Nanobody substitutions against a YlxR family protein

The surface this nanobody covers on its target, a YlxR family protein from Actinomycetaceae, combines helices and loops. It includes acidic side chains and a largely nonpolar stretch near the C-terminus.

Target sequence: MVRTCVGCSRRALRADLIRVVVSKDGVCTVDPTSAQPGRGAWIHPDPTCIETARKRRAFQRALSCEDDIDAHMWDQLGQVASSRAHSALVE

Starting nanobody (VHH): EVQLVESGGGLVQPGRSLTLSCAASGSISDRYIYGWYRQAPGKQRELVAAIHRDTTYYADSVKGRFTISRDNAKNSIYLQMNSLRPEDTALYYCARIDLRRPFKQYWGQGTQVTVSS

Predicted complex (target, then binder):
């Protein structure tokens, strides 16, 4: 299963990406297990992809999230990315 | 495909130091994590140290004795090994993890470190 990273615009395997979903209330949140219902967007756990998405408002455009995404969402995205990196190192 | 070439291994006495080097054919960047792993005969390969951007990780067994570093201008990763012990004897591998393809890892051929009286 292939998806496009909203950070770098490159196609990638879904297993290599982190999902972000939008709720009925218009709130974007990280979906670490990719199990939450609703419309999603995908991003690499690469810091450059995350920063590009933040700078260019990629999730707002892709998911129609409300205005400014809470700093907590970005922090959670970074934490999930770090967890993926750690798993790749030790597994 | 990137190539990783380890060097600097050898036979040394306990308490001495060695520096391992890993030359990467591609540029060093924040997209990649570089690590040193080791495997002793009859044991599983274990992560020794890793570096990503300004963040380092060390196995408990080497913390305080080993230091990982990188030199972006030389496209090289180093492992400074101090206070070597016989249990550090192993084949040491340099590895690269691509954060955009974390399930595919690239490995060097390894360099042997033997710590013996």
């Amino acid at each position: 299963m292939v998806r496009t990273c909203v950070g770098c615009s490159r196609r990638a395997l879904r297993a290599d990406l982190i999902r972000v979903v939008v709720s009925k209330d218009g709130v974007c949140t990280v979906d670490p297990t990719s199990a939450q219902p609703g419309r999603g967007a995908w991003i690499h756990p690469d810091p450059t992809c995350i920063e590009t998405a933040r700078k260019r408002r990629a999730f707002q455009r892709a998911l129609s999230c409300e205005d400014d995404i809470d700093a907590h969402m970005w922090d959670q995205l970074g934490q999930v990315a770090s967890s993926r990196a750690h798993s790749a190192l030790v597994e | 495909e990137v190539q990783l070439v380890e060097s600097g291994g050898g036979l040394v006495q306990p308490g001495r130091s060695l520096t391992l080097s890993c030359a990467a054919s591609g540029s060093i960047s924040d997209r990649y994590i570089y690590g040193w792993y080791r495997q002793a005969p009859g044991k599983q390969r274990e992560l020794v140290a890793a570096i990503h951007r300004d963040t380092t990780y060390y196995a408990d067994s080497v913390k305080g004795r080993f230091t990982i570093s990188r030199d972006n201008a030389k496209n090289s990763i180093y492992l400074q090994m101090n206070s070597l012990r016989p249990e550090d004897t192993a084949l040491y591998y340099c590895a690269r993890i691509d954060l955009r393809r974390p399930f595919k890892q690239y490995w060097g051929q390894g360099t042997q470190v033997t710590v013996s009286s």

Numbering runs sequentially along each chain and follows no antibody scheme. At the start, the binder's CDR3 meets the target around Asp16 and Asp46, CDR2 lies against target Pro47, and both CDR and framework residues surround target Leu89. All structures and binding outcomes here are computed predictions, not measurements. Each variant is made from the running best, initially the starting design, and substitutions are always in the binder.

1. Q: What does Arg100→Ile in CDR3 do? A: It causes a large predicted loss. Arg100 forms a salt bridge with target Asp46 and rests against target Cys8 and His44. Isoleucine is shorter and uncharged, so it probably cannot replace those interactions, although the variant cannot be placed reliably on the target.

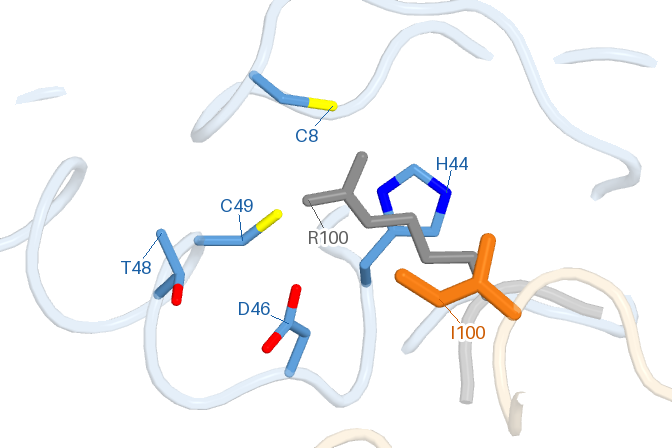
Arg100→Ile near target Cys8, His44 and Asp46, with the old side chain gray, the new one orange and target residues blue. Here and below, any dashes link polar atoms that lie close in one sampled model; the discussion ignores those that don't recur across predictions.

2. Q: How does Arg100→Leu + Arg101→Thr fare? A: Predicted binding is much weaker, and no dependable binding arrangement emerges. Arg101 only grazes target Asp16, so removal of the Arg100 salt bridge is the likelier cause.

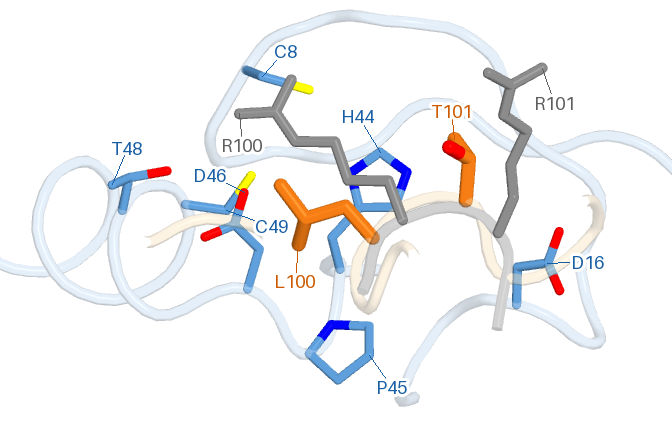
Arg100→Leu + Arg101→Thr, overlaid on the earlier pose, near target Asp16, His44 and Asp46.

3. Q: What follows from Arg101→Asp + Gln105→Arg, both in CDR3? A: Predicted binding is essentially unchanged, and the start remains the running best. Gln105 hydrogen-bonds to the backbone of target Ala88, and Arg105 also reaches that of Leu89. Asp101, however, puts a negative charge near target Asp16. The added bonding and the repulsion may cancel.

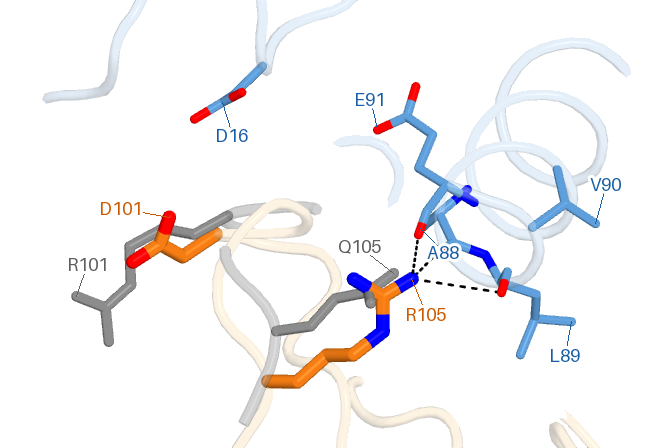
Arg101→Asp + Gln105→Arg with target Asp16, Ala88 and Leu89.

4. Q: What is the effect of Pro102→Leu in CDR3? A: The variant is a better predicted binder and becomes the running best. Proline simply lies against target Asp16, whereas the backbone of Leu102 hydrogen-bonds to it. Binder Phe103 gains contact with target Pro45, Arg84 and Ala85, while some other contacts with target Ala85 and Pro47 lapse. Replacing proline frees a backbone NH and eases a constraint on the loop, which may let CDR3 settle better.

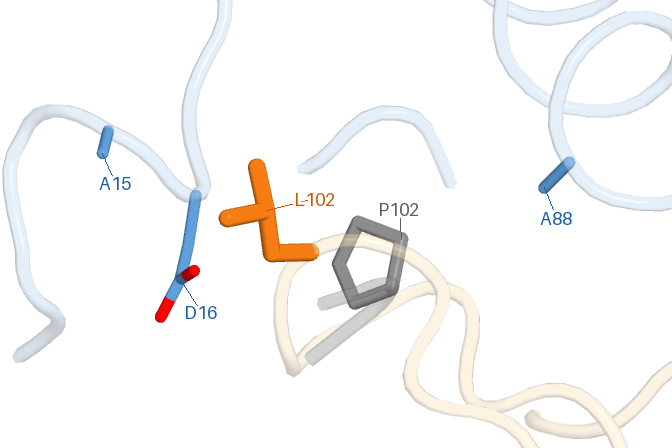
Pro102→Leu beside target Ala15, Asp16 and Ala88.

5. Q: How does Arg100→Tyr + Phe103→Ser compare? A: It is a poorer predicted binder. Tyr100 lies against target Cys8, His44, Asp46 and Cys49 but cannot form the salt bridge. Ser103 trades the phenyl ring's packing for a hydrogen bond to target Asp16, and binder Arg53 loses a salt bridge to target Glu51. The missing charge pairs are a plausible cause, though neither substitution is isolated.

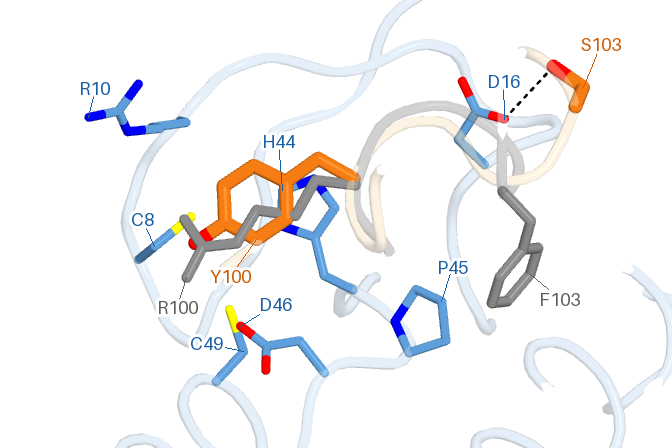
Arg100→Tyr + Phe103→Ser with target Cys8, Asp16, His44 and Asp46.

6. Q: What happens with Ile97→Leu + Phe103→Ser in CDR3? A: The pair gives a predicted gain and is carried forward. Leu97 keeps the contacts with target Ala88 and Leu89 and adds Ala85. Ser103 hardly meets the target, but binder Leu102 takes over packing against target Pro45 and Arg84, which may make the ring dispensable. Binder Gln105 loses its hydrogen bond. Either substitution could account for the gain.

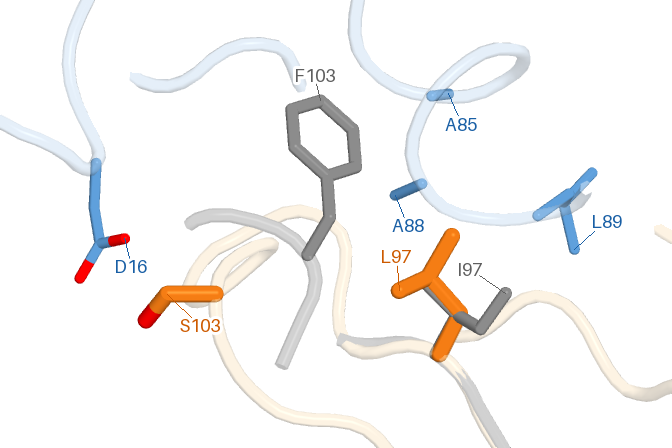
Ile97→Leu + Phe103→Ser, with the old binder overlaid on the new pose, near target Asp16, Ala85, Ala88 and Leu89.

7. Q: What does Arg100→Ser do? A: It is predicted to weaken binding greatly. Serine still touches target His44 but loses Cys49 and the salt bridge to Asp46. A small polar group apparently cannot stand in for arginine's reach and charge.

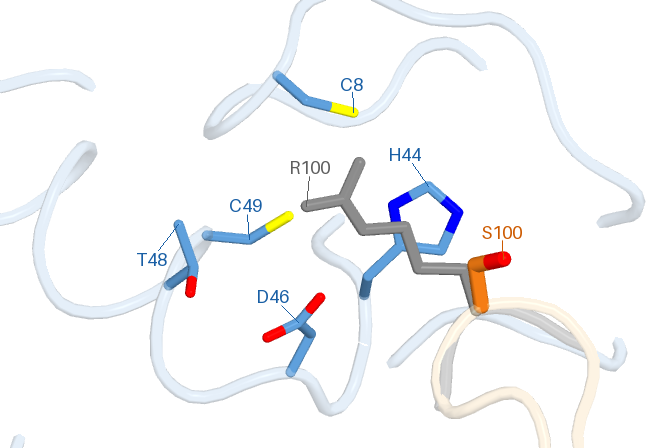
Arg100→Ser near target His44, Asp46 and Cys49.

8. Q: How does Arg100→Tyr + Ser103→Lys fare? A: Predicted binding is weaker. Tyrosine covers arginine's contacts and adds target Cys8, but the salt bridge is gone. Lys103 finds no stable partner, where serine brushed target Asp16. The ring's packing may explain why this loss is milder than with serine at position 100.

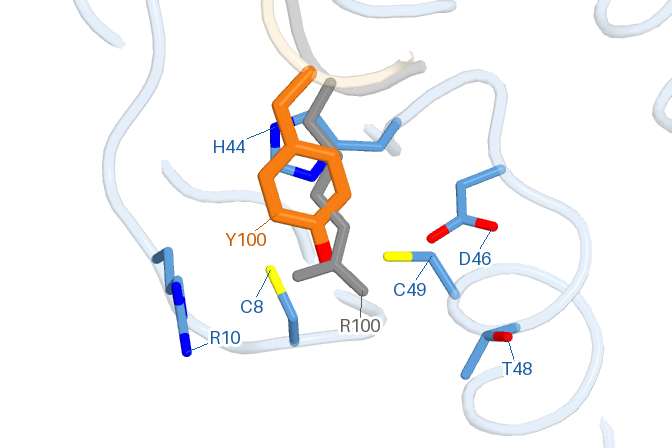
Arg100→Tyr near target Cys8, His44, Asp46 and Cys49.

9. Q: What comes of Ile33→Arg + Leu99→Ile, in CDR1 and CDR3? A: The result is a large predicted loss, with no trustworthy model of the complex. Ile33 sits against target Leu89, a nonpolar partner that probably suits arginine poorly. Leu99 contacts target Asp46, and isoleucine's branching next to the backbone could also disturb that fit.

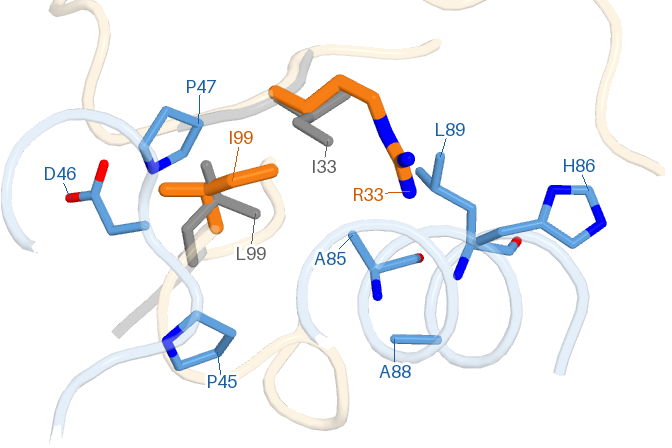
Ile33→Arg + Leu99→Ile, overlaid on the earlier pose, near target Asp46 and Leu89.

10. Q: What about Leu97→Phe + Leu99→Gly? A: This is a much poorer predicted binder, and its placement is uncertain. A phenyl ring may crowd the space Leu97 fills beside target Ala85, Ala88 and Leu89. Glycine removes the side chain that meets target Asp46 and may loosen the loop next to binder Arg100.

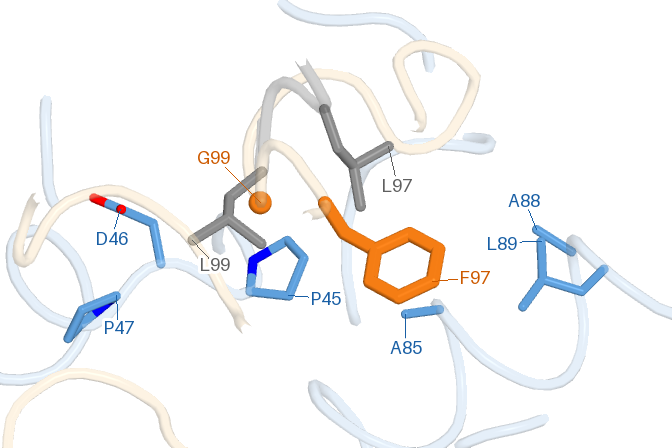
Leu97→Phe + Leu99→Gly with target Asp46, Ala85, Ala88 and Leu89.

11. Q: How does Asp30→Lys + Leu102→Val compare? A: Predicted binding is far weaker. Position 30, in CDR1, stays at the fringe of the interface. Val102 makes a backbone hydrogen bond to target Asp16 but gives up leucine's packing against target Pro45, Arg84, Ala85 and Ala88. Binder Ser103 also bonds to Asp16, while binder Arg53 loses its salt bridge to target Glu51. The new hydrogen bonds seem not to repay these losses, though Lys30 may share the blame.

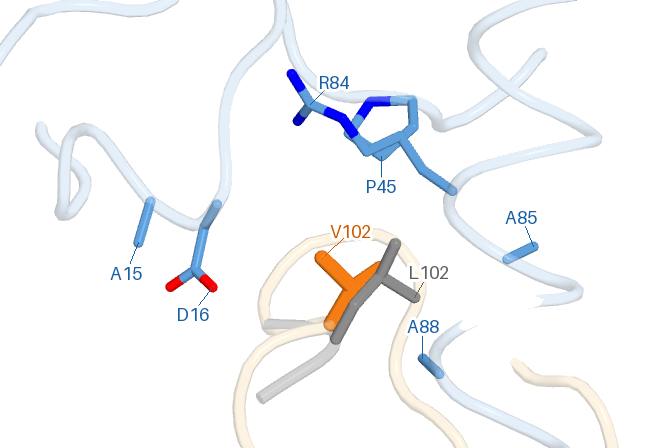
Leu102→Val among target Asp16, Pro45, Arg84, Ala85 and Ala88.

12. Q: What is the effect of Arg101→Lys? A: Predicted binding stays about level, so the running best keeps arginine. Both side chains are positive and only skim target Asp16, so little changes at the interface.

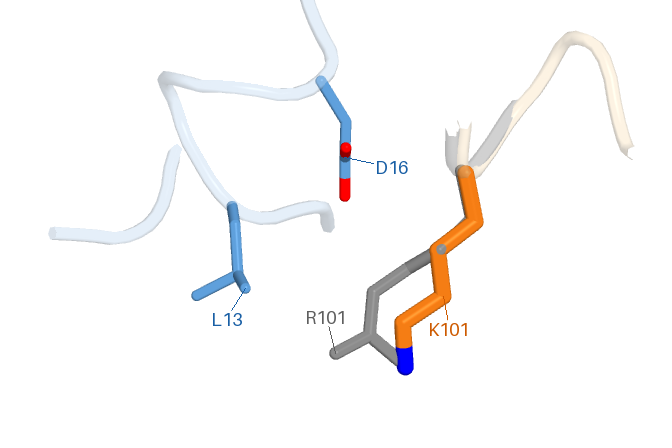
Arg101→Lys near target Leu13 and Asp16.

13. Q: What happens with Leu99→Asn + Arg100→Asn? A: The pair is predicted to weaken binding sharply, leaving no credible docked arrangement. Both original residues contact target Asp46, and short neutral amides probably supply neither leucine's nonpolar surface nor arginine's charge pairing.

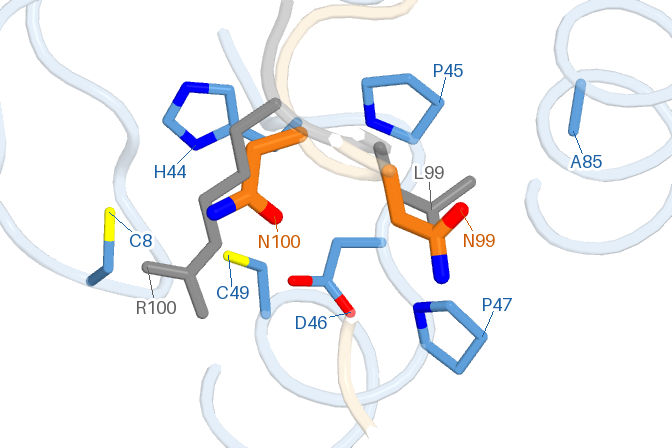
Leu99→Asn + Arg100→Asn, overlaid on the earlier pose, near target His44, Asp46 and Cys49.

14. Q: How does Leu97→Ile + Arg101→Asn fare? A: It brings a predicted loss. Ile97 keeps target Ala88 and Leu89 but no longer reaches Ala85, while Asn101 stays as peripheral as arginine. Binder Ala50 regains contact with target Leu89, and binder Gln105 its hydrogen bond, without making up the difference. Together with variant 6, this suggests that leucine fits position 97 better, though neither variant tests it alone.

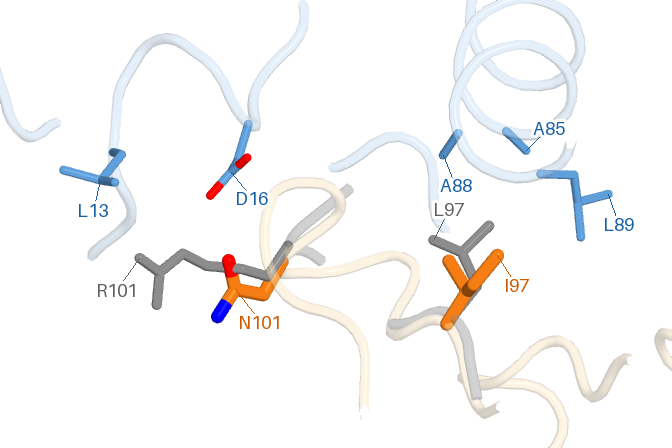
Leu97→Ile + Arg101→Asn with target Asp16, Ala85, Ala88 and Leu89.

15. Q: What follows from His52→Ala + Arg100→Tyr? A: The variant is a far poorer predicted binder, too uncertain in position for its contacts to be read. Besides removing the salt bridge, it deletes the CDR2 ring that rests on target Pro47. The other Tyr100 variants lose less, which hints that binder His52 matters too.

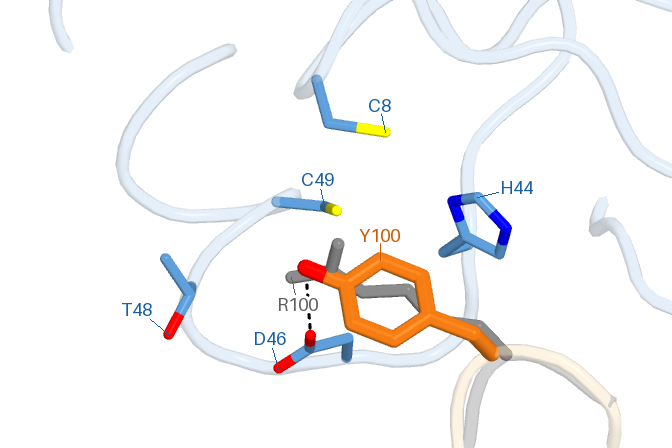
Arg100→Tyr beside target Cys8, His44 and Asp46.

16. Q: What does Arg31→Gly + Ser103→Asn do? A: It produces a large predicted loss. Before and after, position 31 in CDR1 only brushes target Asp46, as position 103 does target Asp16. Binder Arg100 merely shifts a contact from target Cys49 to Cys8. The contacts do not explain this result.

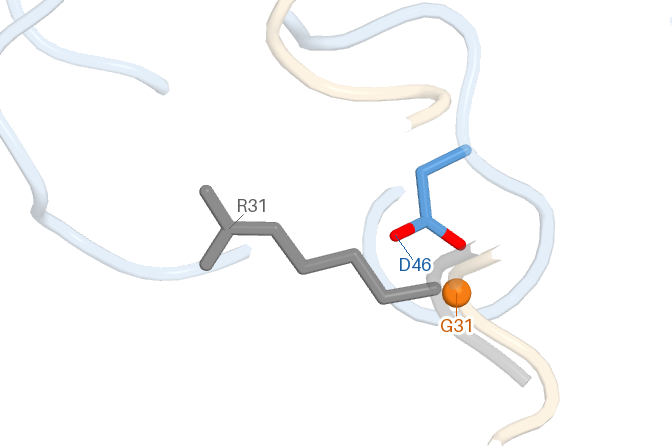
Arg31→Gly near target Asp46.

17. Q: How does Arg101→Ser + Gln105→Lys compare? A: Predicted binding is stronger, and the variant becomes the running best. Where Gln105 scarcely reaches target Ala88 and Leu89, Lys105 hydrogen-bonds to their backbone, and binder Ala50 again meets Leu89. Ser101 stays marginal to target Asp16. Lysine's positive charge plausibly suits the exposed carbonyls at a helix end. Arg105 makes similar bonds in variant 3 without a gain, however, so the residue at 101 or the intervening substitutions may also matter.

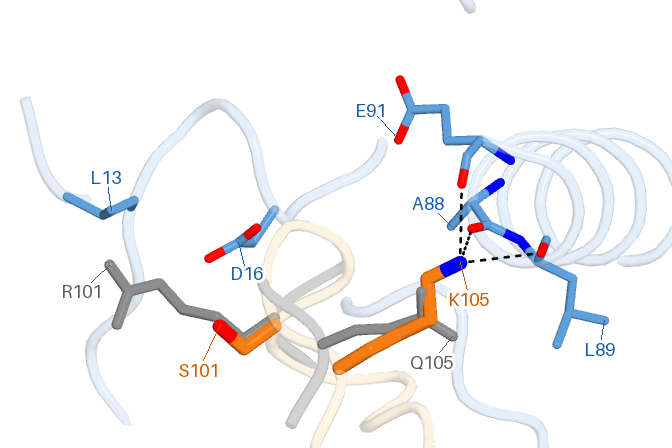
Arg101→Ser + Gln105→Lys with target Asp16, Ala88 and Leu89.

The best design overall is variant 17, which carries Ile97→Leu + Arg101→Ser + Pro102→Leu + Phe103→Ser + Gln105→Lys. It is a far better predicted binder than the start, and its interface is modelled with confidence.

Final sequence: EVQLVESGGGLVQPGRSLTLSCAASGSISDRYIYGWYRQAPGKQRELVAAIHRDTTYYADSVKGRFTISRDNAKNSIYLQMNSLRPEDTALYYCARLDLRSLSKKYWGQGTQVTVSS

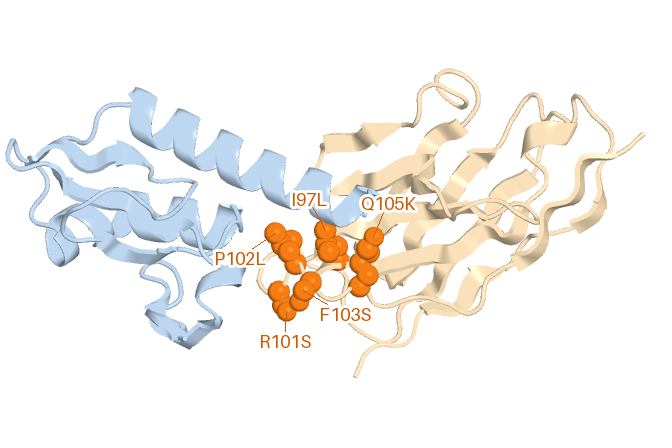
The whole final complex, with the target pale blue, the binder pale orange and side chains that differ from the start as orange spheres.

What the predictions favor most clearly against this target is arginine at binder position 100, long enough to lie along target Cys8 and His44 and charged to pair with Asp46. Every variant that replaces it is a poorer predicted binder. Around it, binder Leu99 meets target Asp46, binder His52 rests on target Pro47, and binder Arg53 pairs with target Glu51.

Along the target's C-terminal helix, the predictions favor nonpolar side chains of the right shape: leucine at 97 against target Ala88 and Leu89, and leucine at 102 between that helix and target Pro45. Binder Ile33, Tyr37 and Ala50 enclose target Leu89, and lysine at 105 bonds to the backbone at the helix end. Binder positions 101 and 103 can both be as small as serine.

Besides replacing Arg100, the changes to avoid in the binder are charge at 33, an aromatic ring at 97, β-branched residues at 97 or 102, and loss of Leu99, His52 or Arg31. These cautions are less certain, because each comes from paired substitutions.